# Minibinder variants against a plant enoyl-CoA isomerase

The target is enoyl-CoA delta isomerase 2, peroxisomal-like, from Mesangiospermae.

Target sequence: MCTLEKCGNIFLLTLVGDDEHRLNPSLIGEIRSSLSQVRAQAKHGLVLVTTEQGKFFSNRFGLAWAESAGSSGFLHRLQHMGDGLKAIMVDLLSLPMPTMAAVSGHAAAAGFMLALTHDYVLMRKDRGSST

Starting minibinder: MIIIDPDDDGEDDGEELLRRLRELLPYHPPEDLREELVDQAIEIFFQFILGEISEEEAEKKMAVVFKLMHVVREEHREELS

Folding the sequences together gives this model.
Amino acid sequence: MCTLEKCGNIFLLTLVGDDEHRLNPSLIGEIRSSLSQVRAQAKHGLVLVTTEQGKFFSNRFGLAWAESAGSSGFLHRLQHMGDGLKAIMVDLLSLPMPTMAAVSGHAAAAGFMLALTHDYVLMRKDRGSST
Amino acid sequence: MIIIDPDDDGEDDGEELLRRLRELLPYHPPEDLREELVDQAIEIFFQFILGEISEEEAEKKMAVVFKLMHVVREEHREELS
């Protein structure tokens, strides 16, 4: 899950609740709701910082939901989560303020795409290995 | 701390690719072009996880697309100001 706080000129979006922050429909929906709130309150001089509490900034799609649809529904559910990530990326790219991903944990697959969509990415060097 | 700048290793120039894209597409509002680039990123990612392209090929294509996204975003912000 995620939380949104405004600290002075900073909207702080924090991924919380577990160590992995897999991009499943629930988390995707919460991120989009938070970005909608940021957009509604946007003013000159504000910035968005996205960060995490846990082992991962974000760790790929939540494939368990796609797998639960069986072989005939798997691709459809995967595409549904892709549409959600697209919406998040468009929301971030359209925000009229600078955005930063402060990554202290790992970011993998779709989670890495989420981080790279921000204008700036602050990342620890020992977490930048390619695996 | 490292700030990752989406720059290429000398193979592609994102501004040149954006210029060529605009010449092929007679007119797109910035939000249409932005969504098209995000669609491309998602498609490259799915081609990779479905095994249709290699990791190396996906990384090269993805780097170009993200570079273009940020070029378009900077132009869009200037237009809104």

Every structure and binding effect described here is a computed prediction, not a measurement.

## 1. L24A

In the predictions, L24A appears to be neutral for binding. Leu24 sits in the binder's first helix and makes no lasting contact with the target, and neither does the alanine. Trimming the side chain takes nothing from the interface, and the starting design remains the template for the next swap.

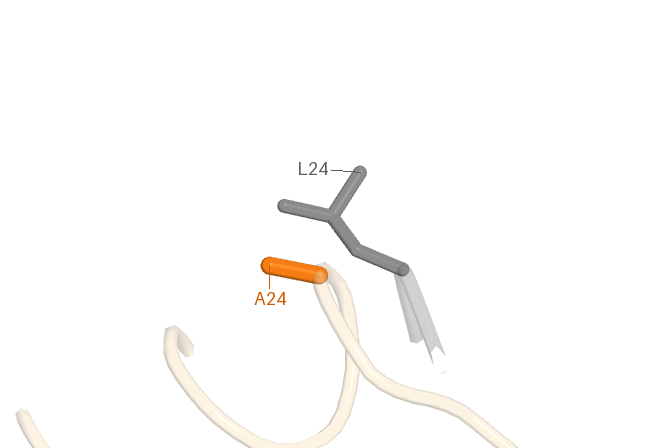
L24A, with the old side chain in gray and the new one in orange; target residues, blue in the close-ups, are too distant to appear here. Only one of the repeated predictions is pictured each time, with dashes for its possible hydrogen bonds; a bond that most other predictions lack is treated as absent in the text.

## 2. E35L

The E35L variant is predicted to bind worse and is dropped. Glu35, in the binder's second helix, rests against target Val90. Leucine looks like a natural partner for a valine, yet the variant cannot be placed on the target with confidence. Target Lys86 is also nearby, so the lost negative charge may matter more than the added hydrophobic surface.

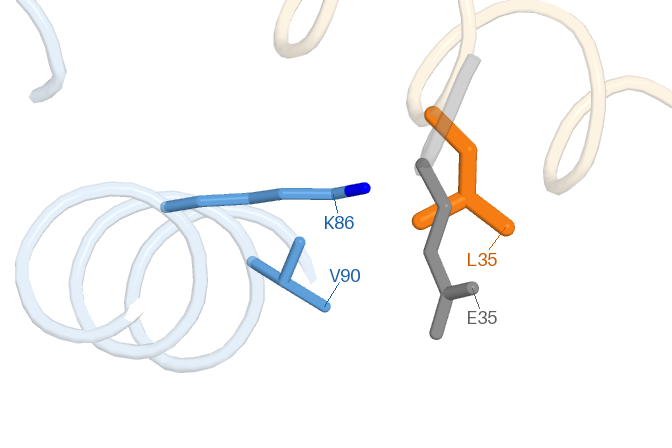
E35L beside target Lys86 and Val90.

## 3. H70Y

For H70Y, the predicted consequence for complex formation is a loss. His70, in the binder's third helix, hydrogen-bonds to the backbone of target Leu116 and leans on Thr117. The tyrosine variant gives no reliable pose to inspect, but the longer side chain probably cannot put its polar group where the imidazole does. The template keeps histidine.

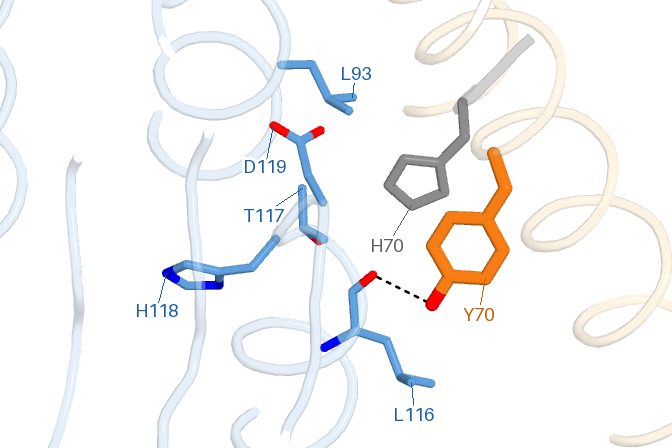
H70Y among target Leu93, Leu116, Thr117, His118 and Asp119.

## 4. M1E/V38D

For this binder, M1E/V38D is predicted to hinder binding severely. Binder Met1, in the N-terminal loop, only grazes target Leu122 and Met123, whereas Val38 in the second helix nestles against target Lys86, Met89 and Val90. With both replaced, no convincing complex emerges. Burying a carboxylate against methionine and valine is the likelier problem, even with a lysine close by, although this variant cannot separate the swaps. Neither is kept.

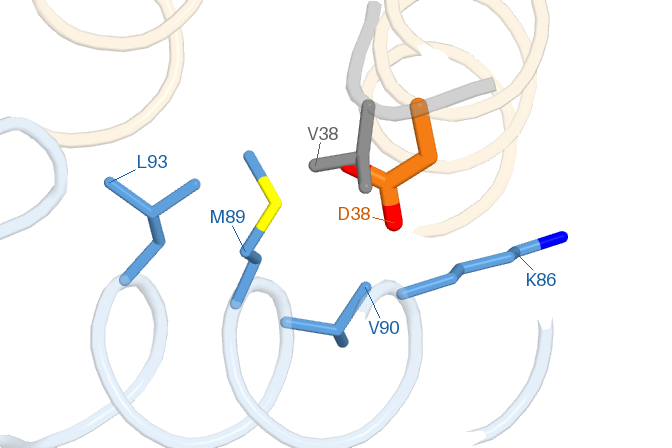
V38D, with the variant laid onto the earlier design's pose, near target Lys86, Met89, Val90 and Leu93.

## 5. R34I

With R34I in place, predicted binding rises sharply. Arg34, in the binder's second helix, lies against target Leu93 and Ser94 without forming a salt bridge. Isoleucine keeps only the Leu93 contact, while binder Arg77 picks up target Pro98. A compact hydrocarbon plausibly suits the leucine better than a long, flexible side chain whose charge needs water. This variant becomes the template.

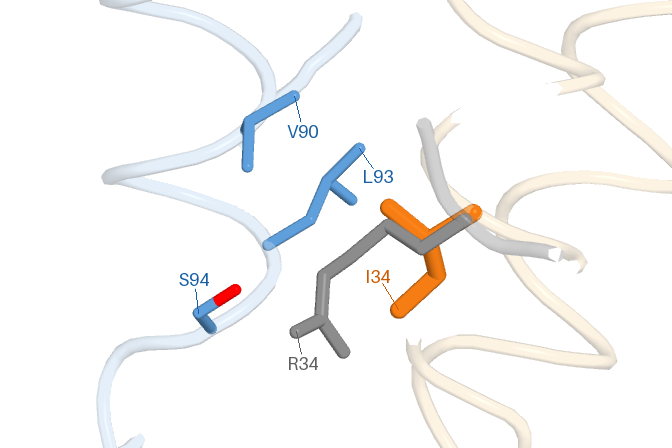
R34I next to target Val90, Leu93 and Ser94.

## 6. M1E

Taken alone, M1E appears to have no effect on computed binding. Neither methionine nor glutamate at the binder's N-terminus holds a steady contact with the target, and the template keeps Met1. Although the background now includes Ile34, this result points to V38D as the damaging half of the earlier pair.

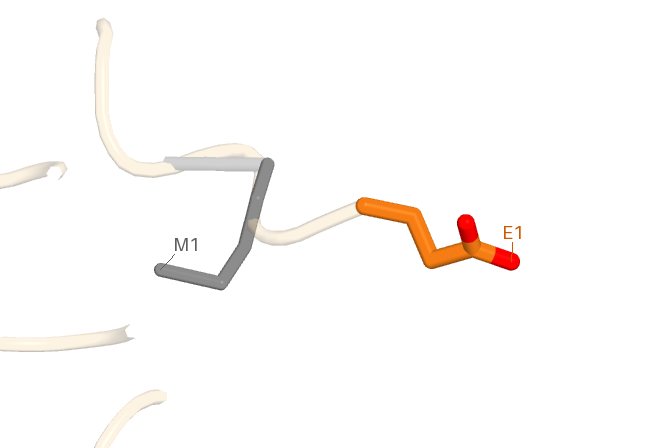
M1E, with the old binder laid onto the new pose and no target residue near enough to draw.

## 7. P6V/F46I

The P6V/F46I variant is a keeper, predicted to bind the target better. Binder position 6 lies in a loop and has no steady target contact either way. In the second helix, Phe46 touches target Leu78, Gln79 and Gly82, and isoleucine retains Leu78 and Gln79. Around it, binder Ile42 gains target Gly82, Ile49 gains target Phe61, and Leu50 gains target Leu75.

The smaller side chain may let its neighbours settle closer, but neither swap is tested alone, so the credit belongs to the pair. Both enter the template.

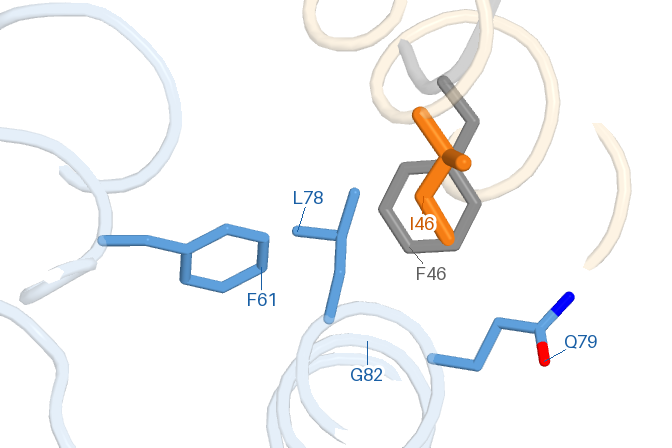
F46I with target Phe61, Leu78, Gln79 and Gly82.

## 8. V38F

For V38F, the modelled consequence is a large loss of binding. Binder Val38 fits against target Lys86, Met89 and Val90. The phenyl ring leaves Val90 and reaches toward Leu85, Met113 and Thr117, and the binder shifts. Its Ala41, Ile49 and Phe66 find new partners, but Ile42 loses target Leu85 and Lys86, and Phe45 loses target Ala110. The ring seems too bulky for the site, making its contacts at the expense of the surrounding fit. Valine stays.

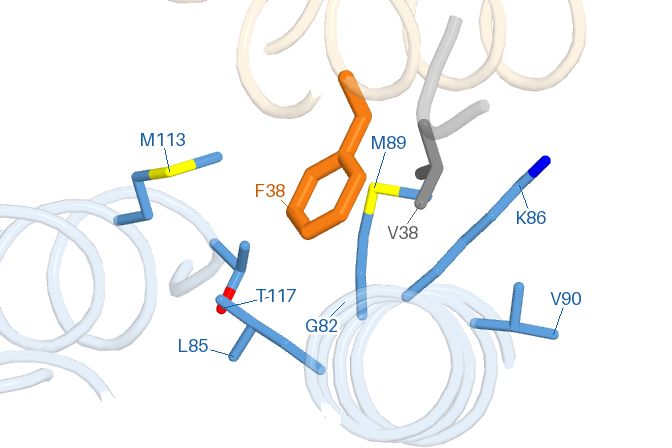
V38F among target residues including Leu85, Lys86, Met89, Val90, Met113 and Thr117.

## 9. V38T/M69Q

In this binder, V38T/M69Q is expected to hinder binding greatly. Threonine at 38 keeps target Lys86 and Met89 but lets go of Val90. Met69, in the binder's third helix, packs against target Met89 and Leu93, while glutamine merely brushes Met89. Binder Leu80 also loses target Pro96. Both swaps roughly preserve size while adding polarity, which suggests that this patch needs nonpolar partners, though their shares of the loss are unknown. The template is unchanged.

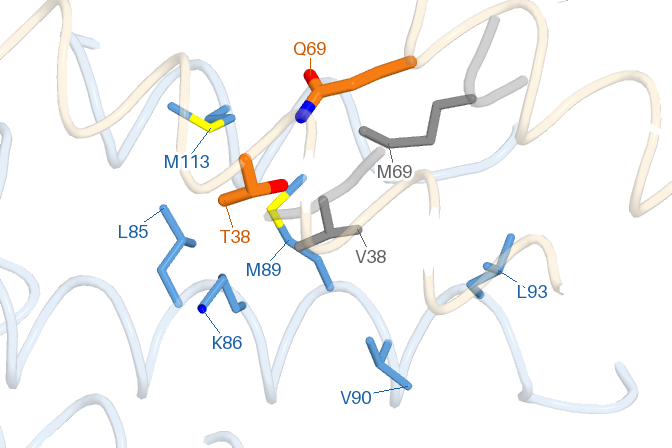
V38T/M69Q facing target residues including Lys86, Met89, Val90 and Leu93.

## 10. V38I/L80I

With V38I/L80I in place, predicted binding falls steeply. Binder Ile38 keeps the valine's partners and adds target Leu93. Near the end of the third helix, Leu80 rests on target Pro96, a contact that Ile80 fails to hold. Binder Ile49 meanwhile trades target Phe61 for Leu63 and Phe74. Crowding at 38, the lost proline contact or both could be responsible, but the contacts do not readily explain so large a drop. Neither swap is carried forward.

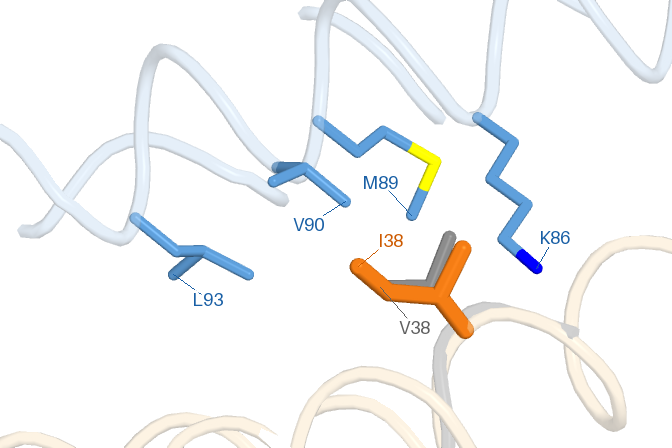
V38I against target Lys86, Met89, Val90 and Leu93.

## 11. F66H/M69E

By the calculation, F66H/M69E appears to compromise binding badly. In the binder's third helix, Phe66 covers target Met89, Met113 and Leu116, and Met69, a turn away, covers target Met89 and Leu93. The variant has no dependable docked arrangement. A polar ring and a carboxylate would presumably be costly to strip of water against this greasy surface, though the two effects cannot be told apart. The template keeps both original residues.

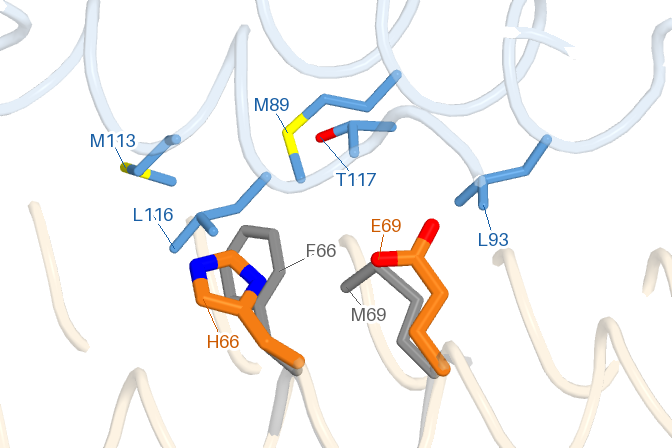
F66H/M69E, with the variant laid onto the earlier design's pose, near target Met89, Leu93, Met113, Leu116 and Thr117.

## 12. F45L

The F45L variant is predicted to bind better and becomes the template. In the binder's second helix, leucine meets the same target residues as phenylalanine: Phe61, Ala109, Ala110 and Met113. Elsewhere, binder Phe66 gains target Thr117. With the local partners unchanged, the contacts say little about the cause. A smaller aliphatic side chain may simply fit this hydrophobic spot more comfortably than a rigid ring.

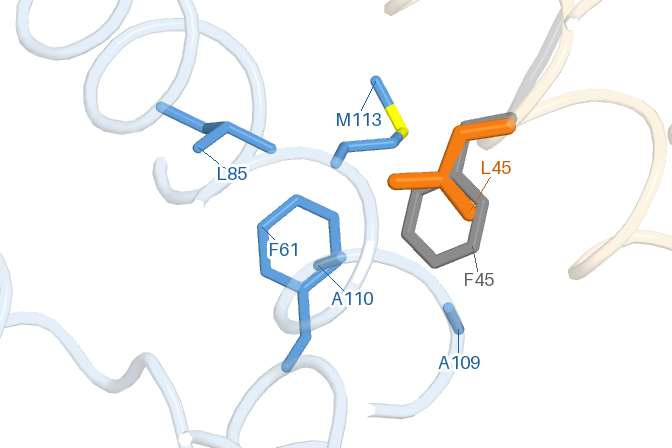
F45L with target Phe61, Leu85, Ala109, Ala110 and Met113.

## 13. M69A

For M69A, the computed effect on complex formation is a loss. Binder Met69 spans target Met89 and Leu93, whereas alanine scarcely reaches Leu93. Binder His70 and Arg73 gain packing on target Thr117 and Asp119, respectively, without making up the difference. Since alanine adds no polarity, the position seems to need length as well as hydrophobic character, consistent with the earlier glutamine and glutamate variants. Methionine is retained.

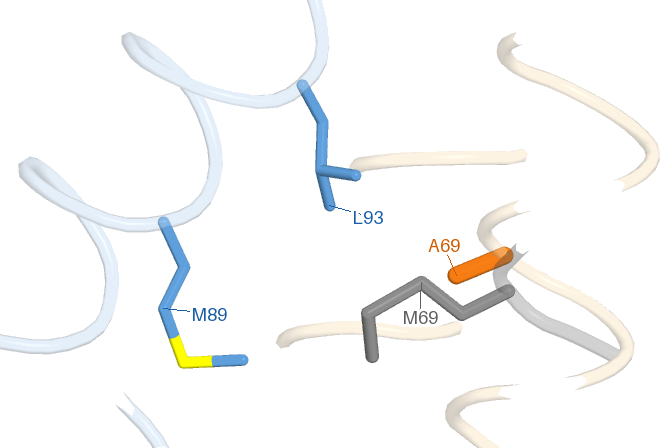
M69A opposite target Met89 and Leu93.

## 14. M62L

For this binder, M62L is predicted to be binding-neutral. Met62, in the third helix, touches target Met113, and leucine does the same. Binder Phe66 loses target Thr117 at no evident cost, which argues against that contact alone explaining the gain from F45L. Either hydrophobic residue appears adequate at 62, and the template stays as it is.

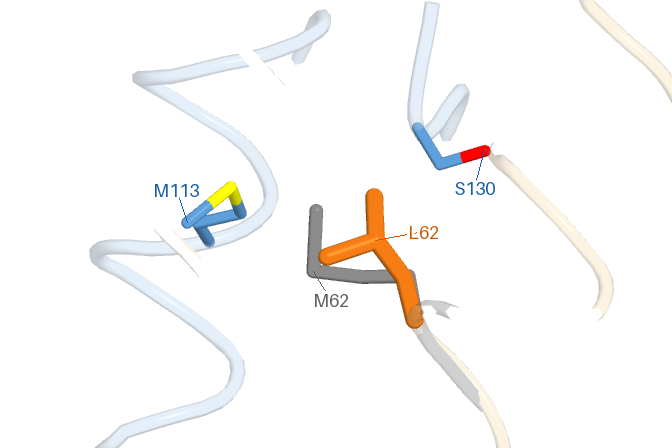
M62L near target Met113 and Ser130.

## 15. H76Y

With H76Y in place, modelled binding stays level. His76, late in the binder's third helix, only skims target Leu93 and Ser94. Tyrosine makes firmer contact with Ser94, while binder Leu45 loses target Ala109. A ring laid against a small polar residue probably adds little, or the two changes may cancel. The swap is not adopted.

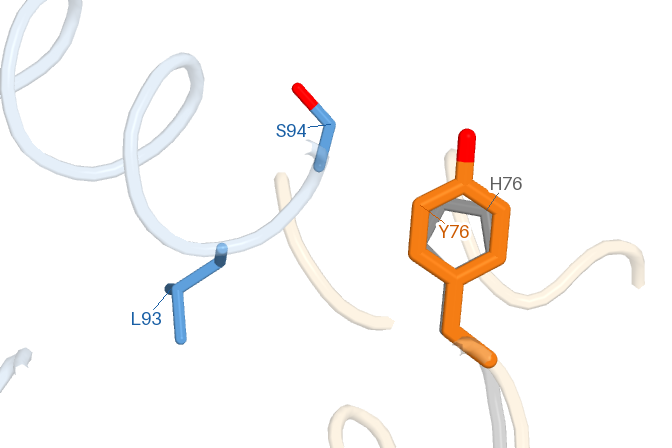
H76Y beside target Leu93 and Ser94.

## 16. R77E

In the predictions, R77E appears to compromise binding heavily. Arg77, in the binder's third helix, lies against target Asp119 and forms a salt bridge with it. Glutamate holds no target contact, as one would expect when an attractive pair becomes two like charges. Binder Leu45, Phe66 and Met69 also lose target Ala109, Thr117 and Leu93, respectively, so the salt bridge may help to seat the wider interface. The template keeps arginine.

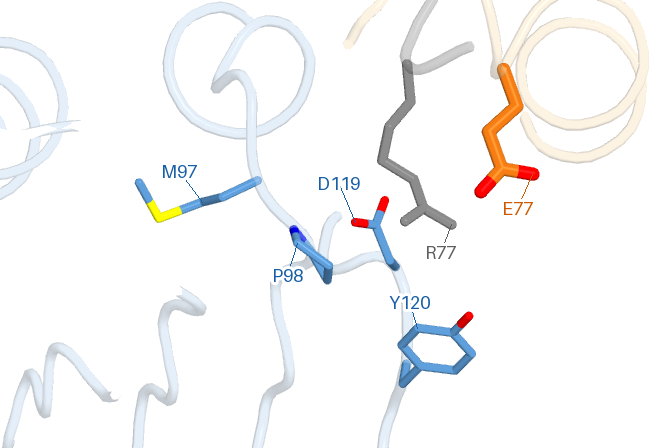
R77E with target Met97, Pro98, Asp119 and Tyr120.

## 17. V64I/H76Y

The V64I/H76Y variant brings neither gain nor loss in predicted binding. Position 64 is in the binder's third helix but does not engage the target as valine or isoleucine. Tyr76 again turns the histidine's glancing touch into packing on target Ser94. The result matches H76Y alone, suggesting that V64I adds little, and neither swap is kept.

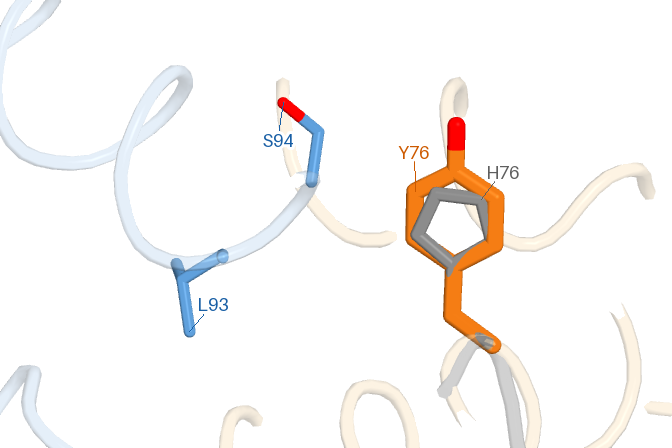
The H76Y swap of V64I/H76Y, with target Leu93 and Ser94.

## The resulting design

The best design overall is the template from variant 12. It carries P6V/R34I/F45L/F46I, has a confidently modelled interface, and is predicted to bind far better than the starting design.

Final sequence: MIIIDVDDDGEDDGEELLRRLRELLPYHPPEDLIEELVDQAIEILIQFILGEISEEEAEKKMAVVFKLMHVVREEHREELS

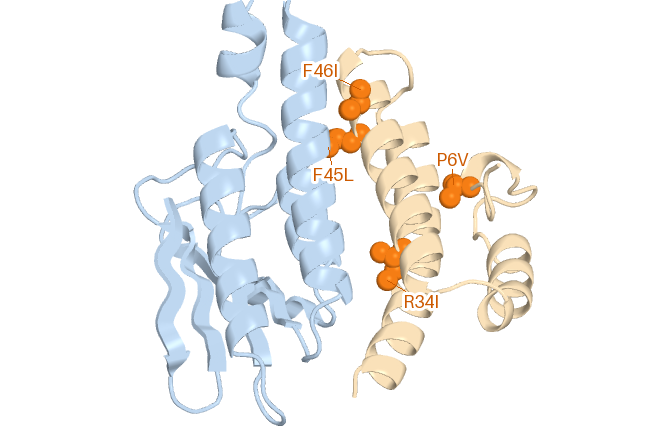
The whole final complex, with the target in pale blue, the binder in pale orange and the side chains of P6V/R34I/F45L/F46I as orange spheres.

## What this target wants from a binder

The predictions favor medium-sized aliphatic side chains along the binder's second helix: Ile34 on target Leu93, and Leu45 on target Phe61, Ala109, Ala110 and Met113. Binder Ile42, Ile46, Ile49 and Leu50 continue that stripe along the target helix from Phe74 to Lys86, though Ile46 is tested only alongside Val6. Position 38 is best left as valine. Phenylalanine there fares far worse, as do the paired variants containing aspartate, threonine or isoleucine.

On the third helix, the models favor larger hydrophobic residues, with binder Phe66 and Met69 covering target Met89, Leu93, Met113 and Leu116, and either methionine or leucine at 62. Binder Leu80 extends the contact to target Pro96.

Polar contacts complete the modelled interface. Binder Glu35 and Asp39 pair with target Lys86, and binder Arg73 and Arg77 with target Asp119. The target's backbone takes hydrogen bonds from binder His70 at Leu116 and from binder Arg73 at Leu93, Leu95 and Met97.

The predictions argue against bulk at 38, polar residues facing the target's Met89 patch, a short side chain at 69, leucine at 35, tyrosine at 70 and a negative charge at 77. The swaps tried at binder positions 1, 24, 64 and 76, away from the interface or at its edge, offer no expected gain in binding.